Scientist: This site mixes small alanines with bulky leucines and aromatic rings, and has few charges. How does a minibinder fit such an uneven, greasy surface?

The target is a Streptomyces response regulator transcription factor, possibly just one domain: MSQPTPEAEGEATAAPRPLTPRQRALLLLVAAGGTNASIGRALGIQPATVAGRLGLIYDWLGVPDRASALAFAIYRGEITPADLGRIYGDR

The starting binder is: SEEEREEARRLRREYLRLFERAIERYRREAERTGSRRAERKFRLYSRLREAMIRYADGESLALLLLGIYRMGLSSEEEVAVYLLAFLRVINAR

Structure prediction before any mutation:
């Protein structure tokens, strides 16, 4: 169950807020090496829309870029070894 | 926090040693046997070691290493999965 209710509150020192399933899916595409263009093609949206959605994720997480967003999501447990194992696990 | 940054620096040293041992192991295996798998592993862990050195001052690497540690991951294969994801993200711009 995604629960966005806490996302709007006391963010400076608040407990970790979960990414929405849509935001998490977007970060997984980034972790797979997706560019804004390739992600846009996969999702049927323009690259500028992808960039905008990623920017909202960065603001939400308090990080400046996509590498920091990935690292922070991993640090918070939002992206797991199983998620990355599916991307890289047959190598 | 400064405590987290200090812990991340400690973890980076530990993971560097982990990869250095893996690199040496696969180098010897590749030289002894001609194994293509061992050669690929040698190259992989060499790239990952260089990435940890290149990005040592970055907050994103520090967060990544803290996350790896928090999940209890310790094998070179487990750590490598996360560093590969990190490198792909950096290279994708």
């Amino acid at each position: 169950m995604s629960q966005p209710t806490p996302e709007a509150e006391g963010e400076a020192t608040a407990a970790p807020r979960p990414l929405t399933p849509r935001q998490r899916a977007l970060l997984l595409l980034v972790a797979a090496g997706g560019t804004n263009a390739s992600i846009g093609r996969a999702l049927g949206i323009q690259p500028a829309t992808v960039a905008g959605r990623l920017g909202l994720i960065y603001d939400w997480l308090g990080v400046p870029d996509r590498a920091s967003a990935l690292a922070f999501a991993i640090y918070r447990g939002e992206i797991t070894p199983a998620d990355l194992g599916r991307i890289y696990g047959d190598r | 926090s400064e405590e987290e940054r200090e812990e991340a620096r400690r973890l980076r040293r530990e993971y560097l040693r982990l990869f250095e041992r893996a690199i040496e192991r696969y180098r010897r295996e590749a030289e002894r046997t001609g194994s293509r798998r061992a050669e690929r592993k040698f190259r992989l862990y060499s790239r990952l070691r260089e990435a940890m050195i290149r990005y040592a001052d970055g907050e994103s690497l520090a967060l990544l290493l803290l996350g790896i540690y928090r999940m209890g991951l310790s094998s070179e294969e487990e750590v490598a999965v996360y560093l590969l994801a990190f490198l792909r993200v950096i290279n994708a711009r």

Colleague: Every structure and binding effect here is a prediction, since no binder has been made or tested. The starting design has no reliable pose on the target. Each round mutates the incumbent, the best binder so far.

Scientist: What happens with leucine 64 to methionine and leucine 84 to methionine?

Colleague: The pair scores about level with the start, which stays. Flexible side chains replace branched ones in helices 3 and 4, but the binder still finds no dependable placement.

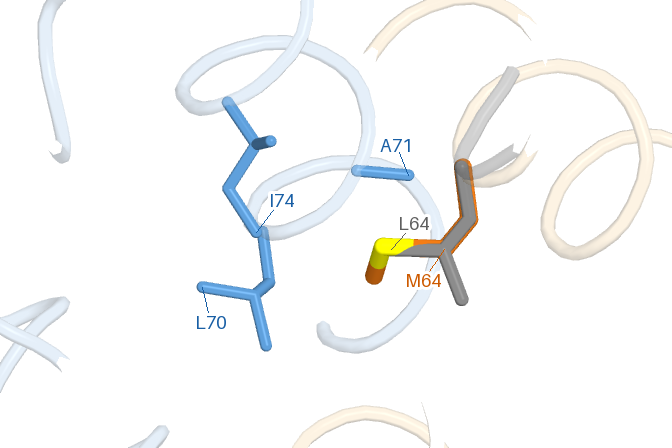
Leucine 64 to methionine near target Leu70, Ala71 and Ile74, with the old side chain gray, the new orange and target residues blue. Each close-up shows one of several predicted models, with close polar atoms joined by dashes; the text goes by what most predictions agree on, which may be fewer bonds.

Scientist: And leucine 73 to phenylalanine?

Colleague: That scores below the incumbent. The ring goes into the loop between helices 3 and 4, but neither design docks convincingly, so contacts cannot say why.

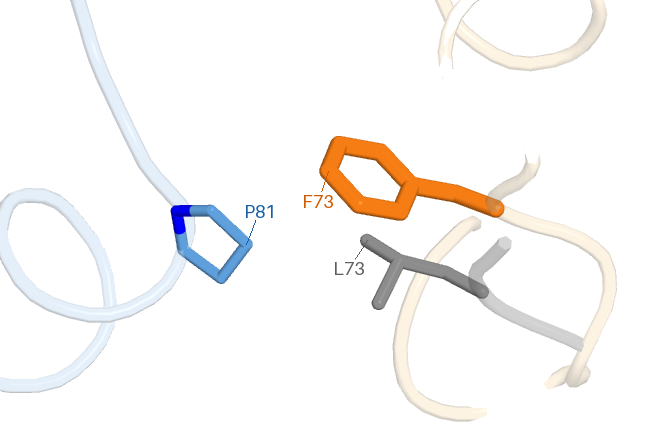
Leucine 73 to phenylalanine beside target Pro81.

Scientist: What about valine 89 to alanine?

Colleague: It scores far above the start and becomes the incumbent. A credible pose appears, with binder Ala89, in helix 4, resting against target Ala67. Valine's extra methyl groups probably keep the helices from approaching closely.

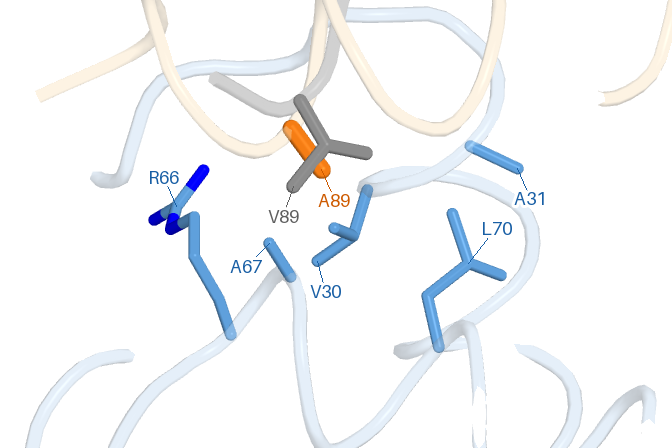
Valine 89 to alanine among target Val30, Ala31, Ala67 and Leu70.

Scientist: Serine 60 to alanine, with tyrosine 82 to phenylalanine?

Colleague: Together they score above the incumbent, and both carry forward. Binder Ala60, in helix 3, keeps the contact with target Ser68. In helix 4, Phe82 retains target Ile74 and Leu84 and adds Thr80 and Pro81. Each mutation removes a hydroxyl, which can be costly to bury, though neither earns the credit alone.

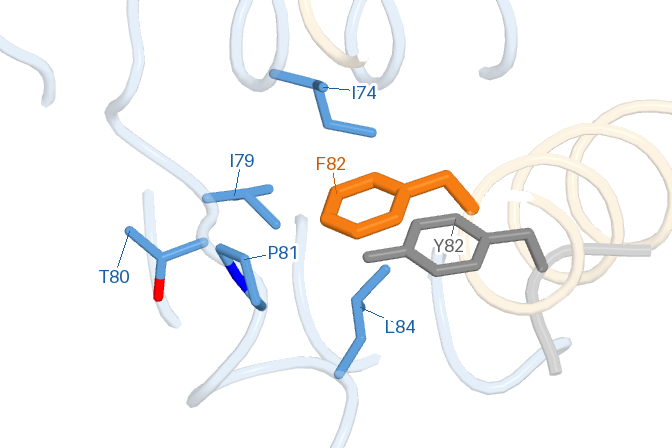
Tyrosine 82 to phenylalanine with target Ile74, Thr80, Pro81 and Leu84.

Scientist: How about phenylalanine 86 to methionine, arginine 88 to methionine, alanine 89 to tyrosine and arginine 93 to asparagine?

Colleague: Far below the incumbent, with no trustworthy pose. In the incumbent, Phe86 covers target Ala67 and Ala71, Arg88 hydrogen-bonds to the target's Ala32 backbone, and the terminal Arg93 only grazes the surface. Tyrosine is suspect where even valine seems too large, but all four could contribute.

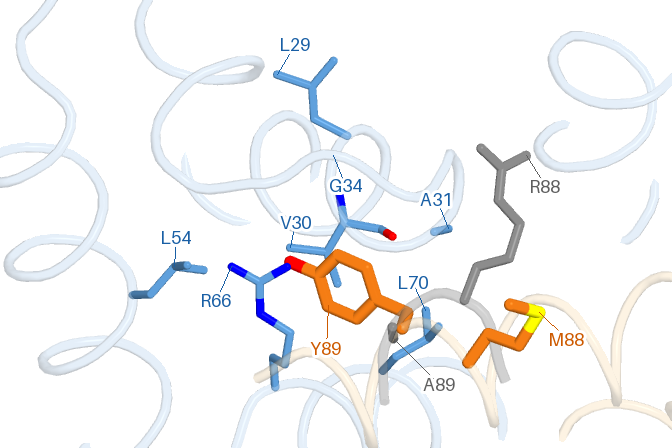
Arginine 88 to methionine and alanine 89 to tyrosine, laid onto the earlier pose near target Val30, Ala31 and Leu70.

Scientist: Alanine 60 to methionine, leucine 63 to isoleucine, arginine 70 to tyrosine and phenylalanine 86 to valine?

Colleague: This set scores far below, and the docking becomes uncertain. In the incumbent's helix 3, Leu63 lies against target Ala71, Phe72 and Tyr75, while Arg70 hydrogen-bonds to that tyrosine's backbone. Replacing them, enlarging Ala60 and shrinking Phe86 may disturb both contacting helices at once.

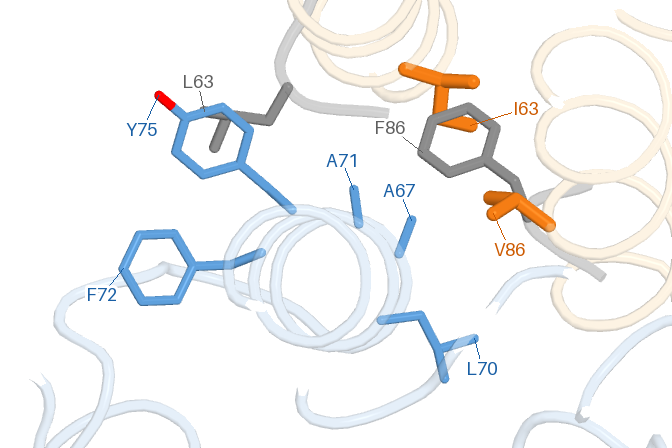
Phenylalanine 86 to valine and leucine 63 to isoleucine by target Ala67, Ala71, Phe72 and Tyr75.

Scientist: What does isoleucine 90 to valine do?

Colleague: It scores about even, so Ile90 stays. The shorter side chain, late in helix 4, still reaches target Ala67. Binder Phe86 loses touch with target Ala71, at no evident cost.

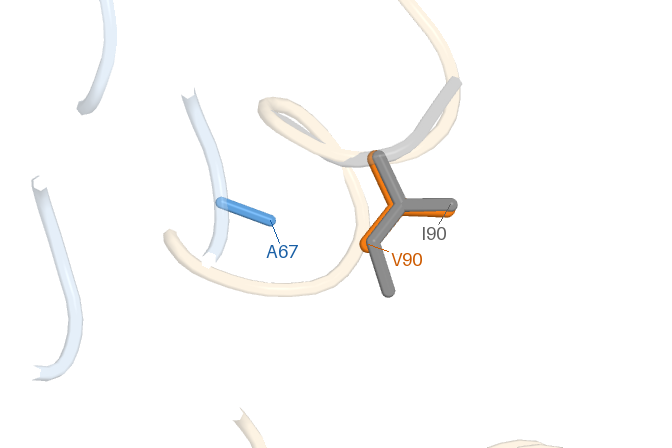
Isoleucine 90 to valine next to target Ala67.

Scientist: Take alanine 60 to glutamate, valine 81 to serine, phenylalanine 82 to tyrosine and leucine 84 to alanine.

Colleague: The result scores far below the incumbent and lacks a convincing pose. Binder Val81 and Leu84 normally both touch target Tyr88, so trimming them may weaken that patch, while glutamate brings charge toward target Ser68. An earlier incumbent docks with Tyr82, so that reversal alone seems an unlikely explanation.

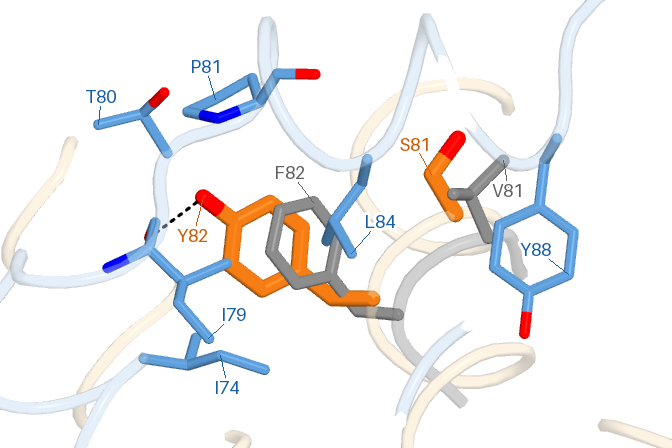
Phenylalanine 82 to tyrosine and valine 81 to serine near target Ile74, Pro81, Leu84 and Tyr88.

Scientist: Leucine 63 to methionine by itself?

Colleague: It scores much the same, and leucine stays. Methionine meets the same target residues, Ala71, Phe72 and Tyr75, suggesting that this patch accepts different nonpolar shapes.

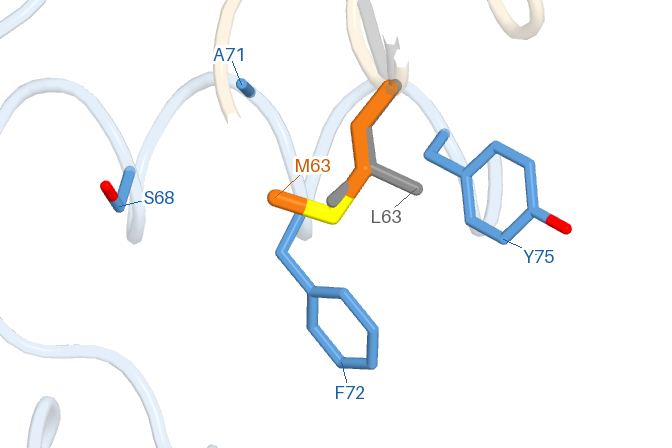
Leucine 63 to methionine against target Ala71, Phe72 and Tyr75.

Scientist: And lysine 41 to arginine?

Colleague: Arginine scores below lysine. From helix 2, binder Lys41 just brushes target Asp90, whereas Arg41 makes no lasting contact. Binder Arg88 also loses its hydrogen bond to target Ala32. The charge is unchanged, so side-chain shape may be responsible.

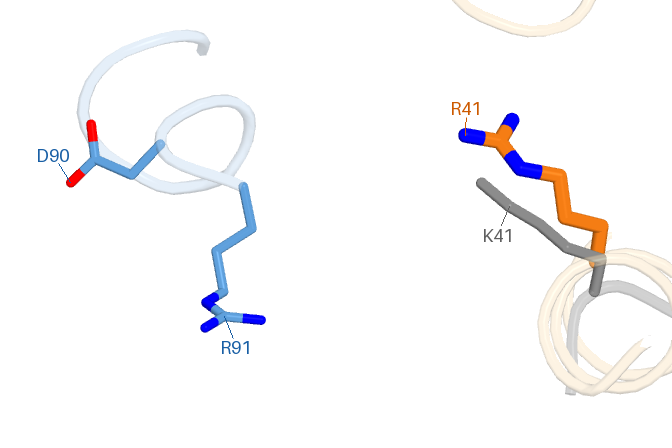
Lysine 41 to arginine near target Asp90 and Arg91.

Scientist: What of lysine 41 to tyrosine, leucine 64 to methionine, leucine 84 to methionine and alanine 85 to glutamate?

Colleague: They score far below the incumbent, leaving no reliable pose. The incumbent's Leu64 touches target Ile74, and its Ala85, in helix 4, sits against target Ala31. Glutamate there would plausibly crowd the interface and bury a charge, although this round cannot isolate it.

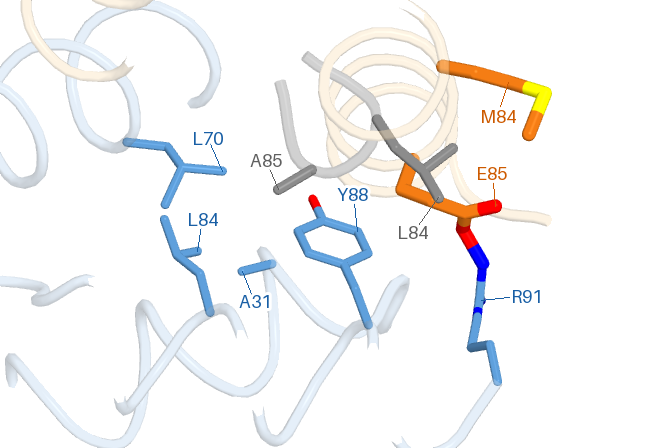
Alanine 85 to glutamate and leucine 84 to methionine near target Ala31, Leu84 and Tyr88.

Scientist: Phenylalanine 82 to valine?

Colleague: Valine scores far below. It keeps target Ile74 and Leu84 but misses Thr80 and Pro81. Binder Leu64 picks up target Ala71, while binder Arg88 loses its backbone hydrogen bond. Being nonpolar is apparently insufficient here, and the ring's reach seems to matter.

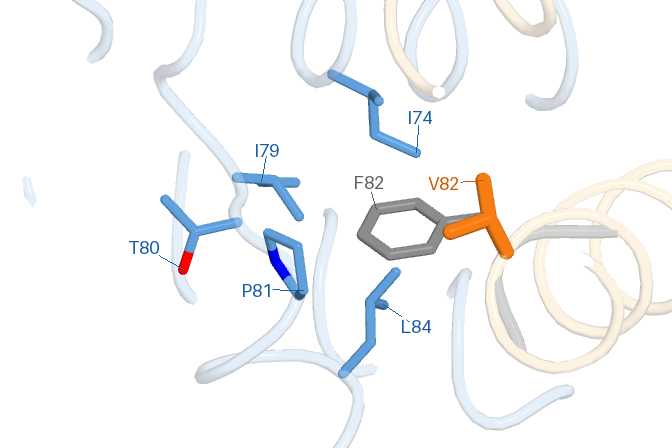
Phenylalanine 82 to valine with target Ile74, Thr80, Pro81 and Leu84.

Scientist: How do leucine 63 to lysine and leucine 84 to threonine fare?

Colleague: They score roughly level, and the incumbent stands. Binder Lys63 gives up target Ala71 but still lies along Phe72 and Tyr75, presumably through its hydrocarbon stem. Binder Thr84 keeps target Tyr88. Both positions seem to tolerate some polarity.

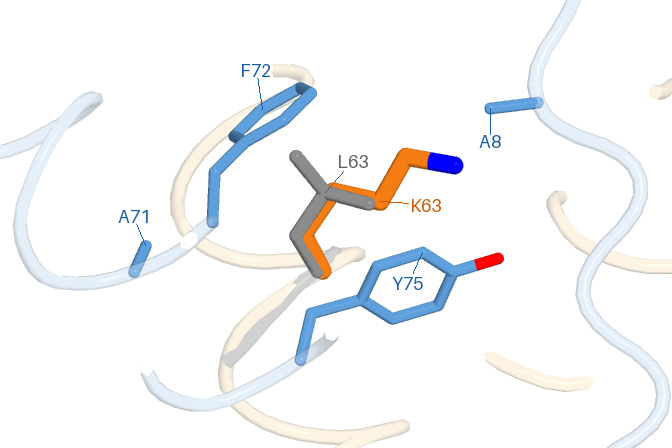
Leucine 63 to lysine beside target Ala71, Phe72 and Tyr75.

Scientist: Phenylalanine 82 to methionine, leucine 84 to methionine, alanine 85 to tyrosine and arginine 93 to phenylalanine?

Colleague: That combination scores far below, without a dependable pose. It removes the binder's ring at 82 and puts a large one at 85, where alanine fits against target Ala31. Either could spoil the fit, and the other mutations may add to it.

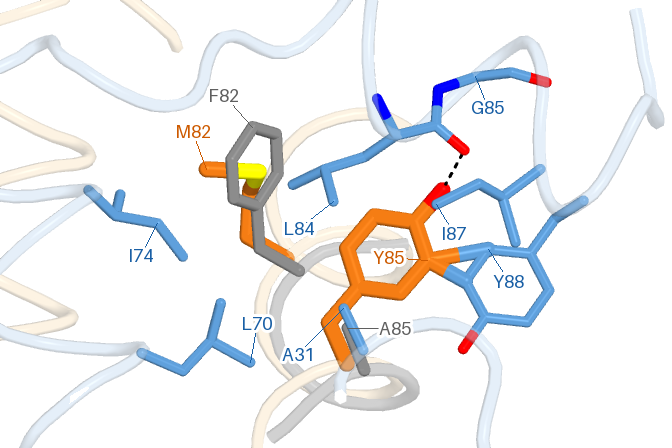
Alanine 85 to tyrosine and phenylalanine 82 to methionine near target Ala31, Ile74 and Leu84.

Scientist: And tyrosine 45 to leucine, leucine 64 to isoleucine, leucine 84 to valine and phenylalanine 86 to tyrosine?

Colleague: These score below the incumbent. Binder Leu45, in helix 2, newly grazes target Tyr88. Ile64 trades target Ile74 for Ala71, Val84 trades target Tyr88 for Ile87, and Tyr86 keeps only target Ala67. Binder Arg88 gains some packing, but Ala60, Met71 and Val81 each lose a contact, suggesting a shifted, poorer fit.

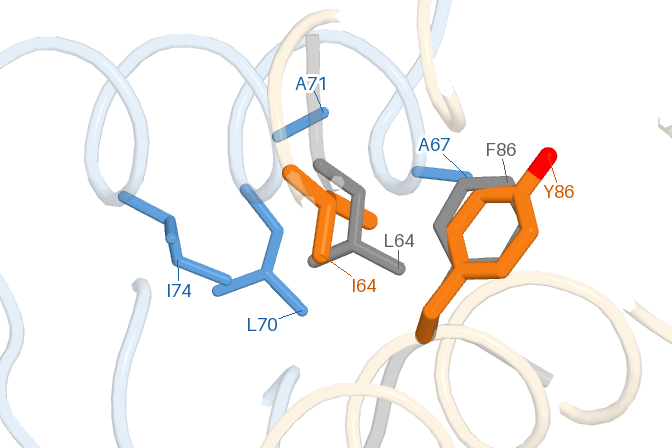
Phenylalanine 86 to tyrosine and leucine 64 to isoleucine by target Ala67, Ala71 and Ile74.

Scientist: What about glutamate 4 to isoleucine, leucine 63 to tyrosine, tyrosine 69 to glycine and valine 81 to asparagine?

Colleague: The set scores above the incumbent and replaces it. Binder Tyr63 leaves target Ala71 but keeps Phe72 and Tyr75, and Asn81 retains valine's contacts with target Leu84 and Tyr88. Ile4, in helix 1, forfeits glutamate's hydrogen bond to target Tyr75, and position 69 has no steady contact either way. Binder Leu64 gains target Ala71, and Lys41 forms a salt bridge with target Asp90, though binder Glu77 brings a like charge close. The aromatic packing or salt bridge may help, but no single mutation can be credited.

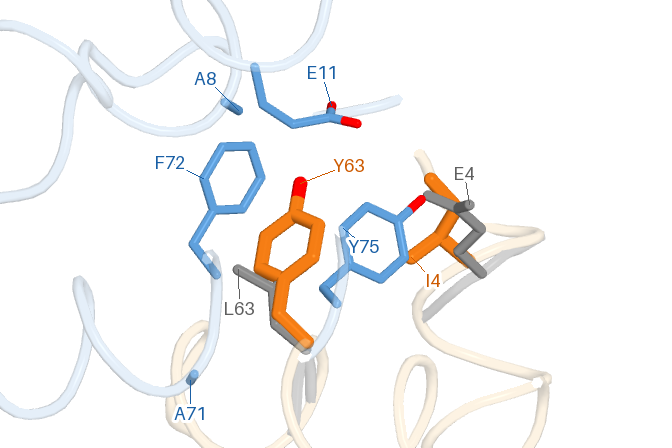
Leucine 63 to tyrosine and glutamate 4 to isoleucine near target Glu11, Phe72 and Tyr75.

Scientist: Which design is best overall?

Colleague: That one, which also carries Ala60, Phe82 and Ala89. It scores far above the start, with a confidently predicted interface: SEEIREEARRLRREYLRLFERAIERYRREAERTGSRRAERKFRLYSRLREAMIRYADGEALAYLLLGIGRMGLSSEEEVANFLLAFLRAINAR

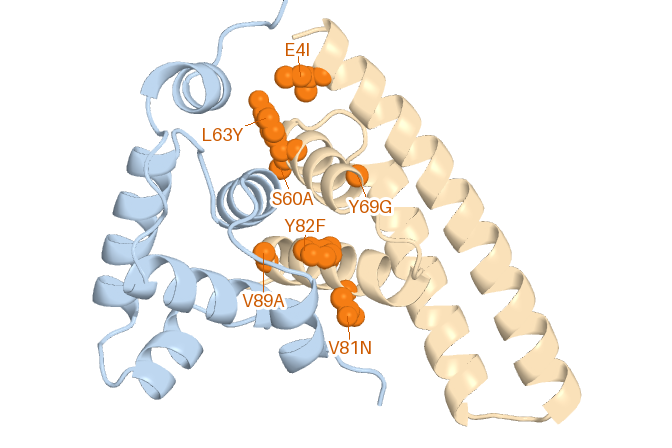
The final complex, with the target pale blue, the binder pale orange and side chains that differ from the start as orange spheres.

Scientist: So what does this target want from a binder?

Colleague: The predictions favor close, largely nonpolar packing by helices 3 and 4. The clearest preferences are alanine at binder position 89, against target Ala67, and phenylalanine at 82, spanning target Ile74, Thr80, Pro81 and Leu84. The best design also keeps small Ala60 and Ala85, with Leu64 and Phe86 covering target Ala71, though that evidence comes from grouped mutations.

For polar contacts, binder Arg70 hydrogen-bonds to target Tyr75, and Arg37 and Lys41 pair with target Asp90. Binder position 63 accepts varied long or aromatic side chains, and 81 and 84 can take some polarity. The predictions argue against enlarging position 89, shrinking 82 to valine, substituting arginine at 41 and, less certainly, putting bulk or charge at 60 or 85.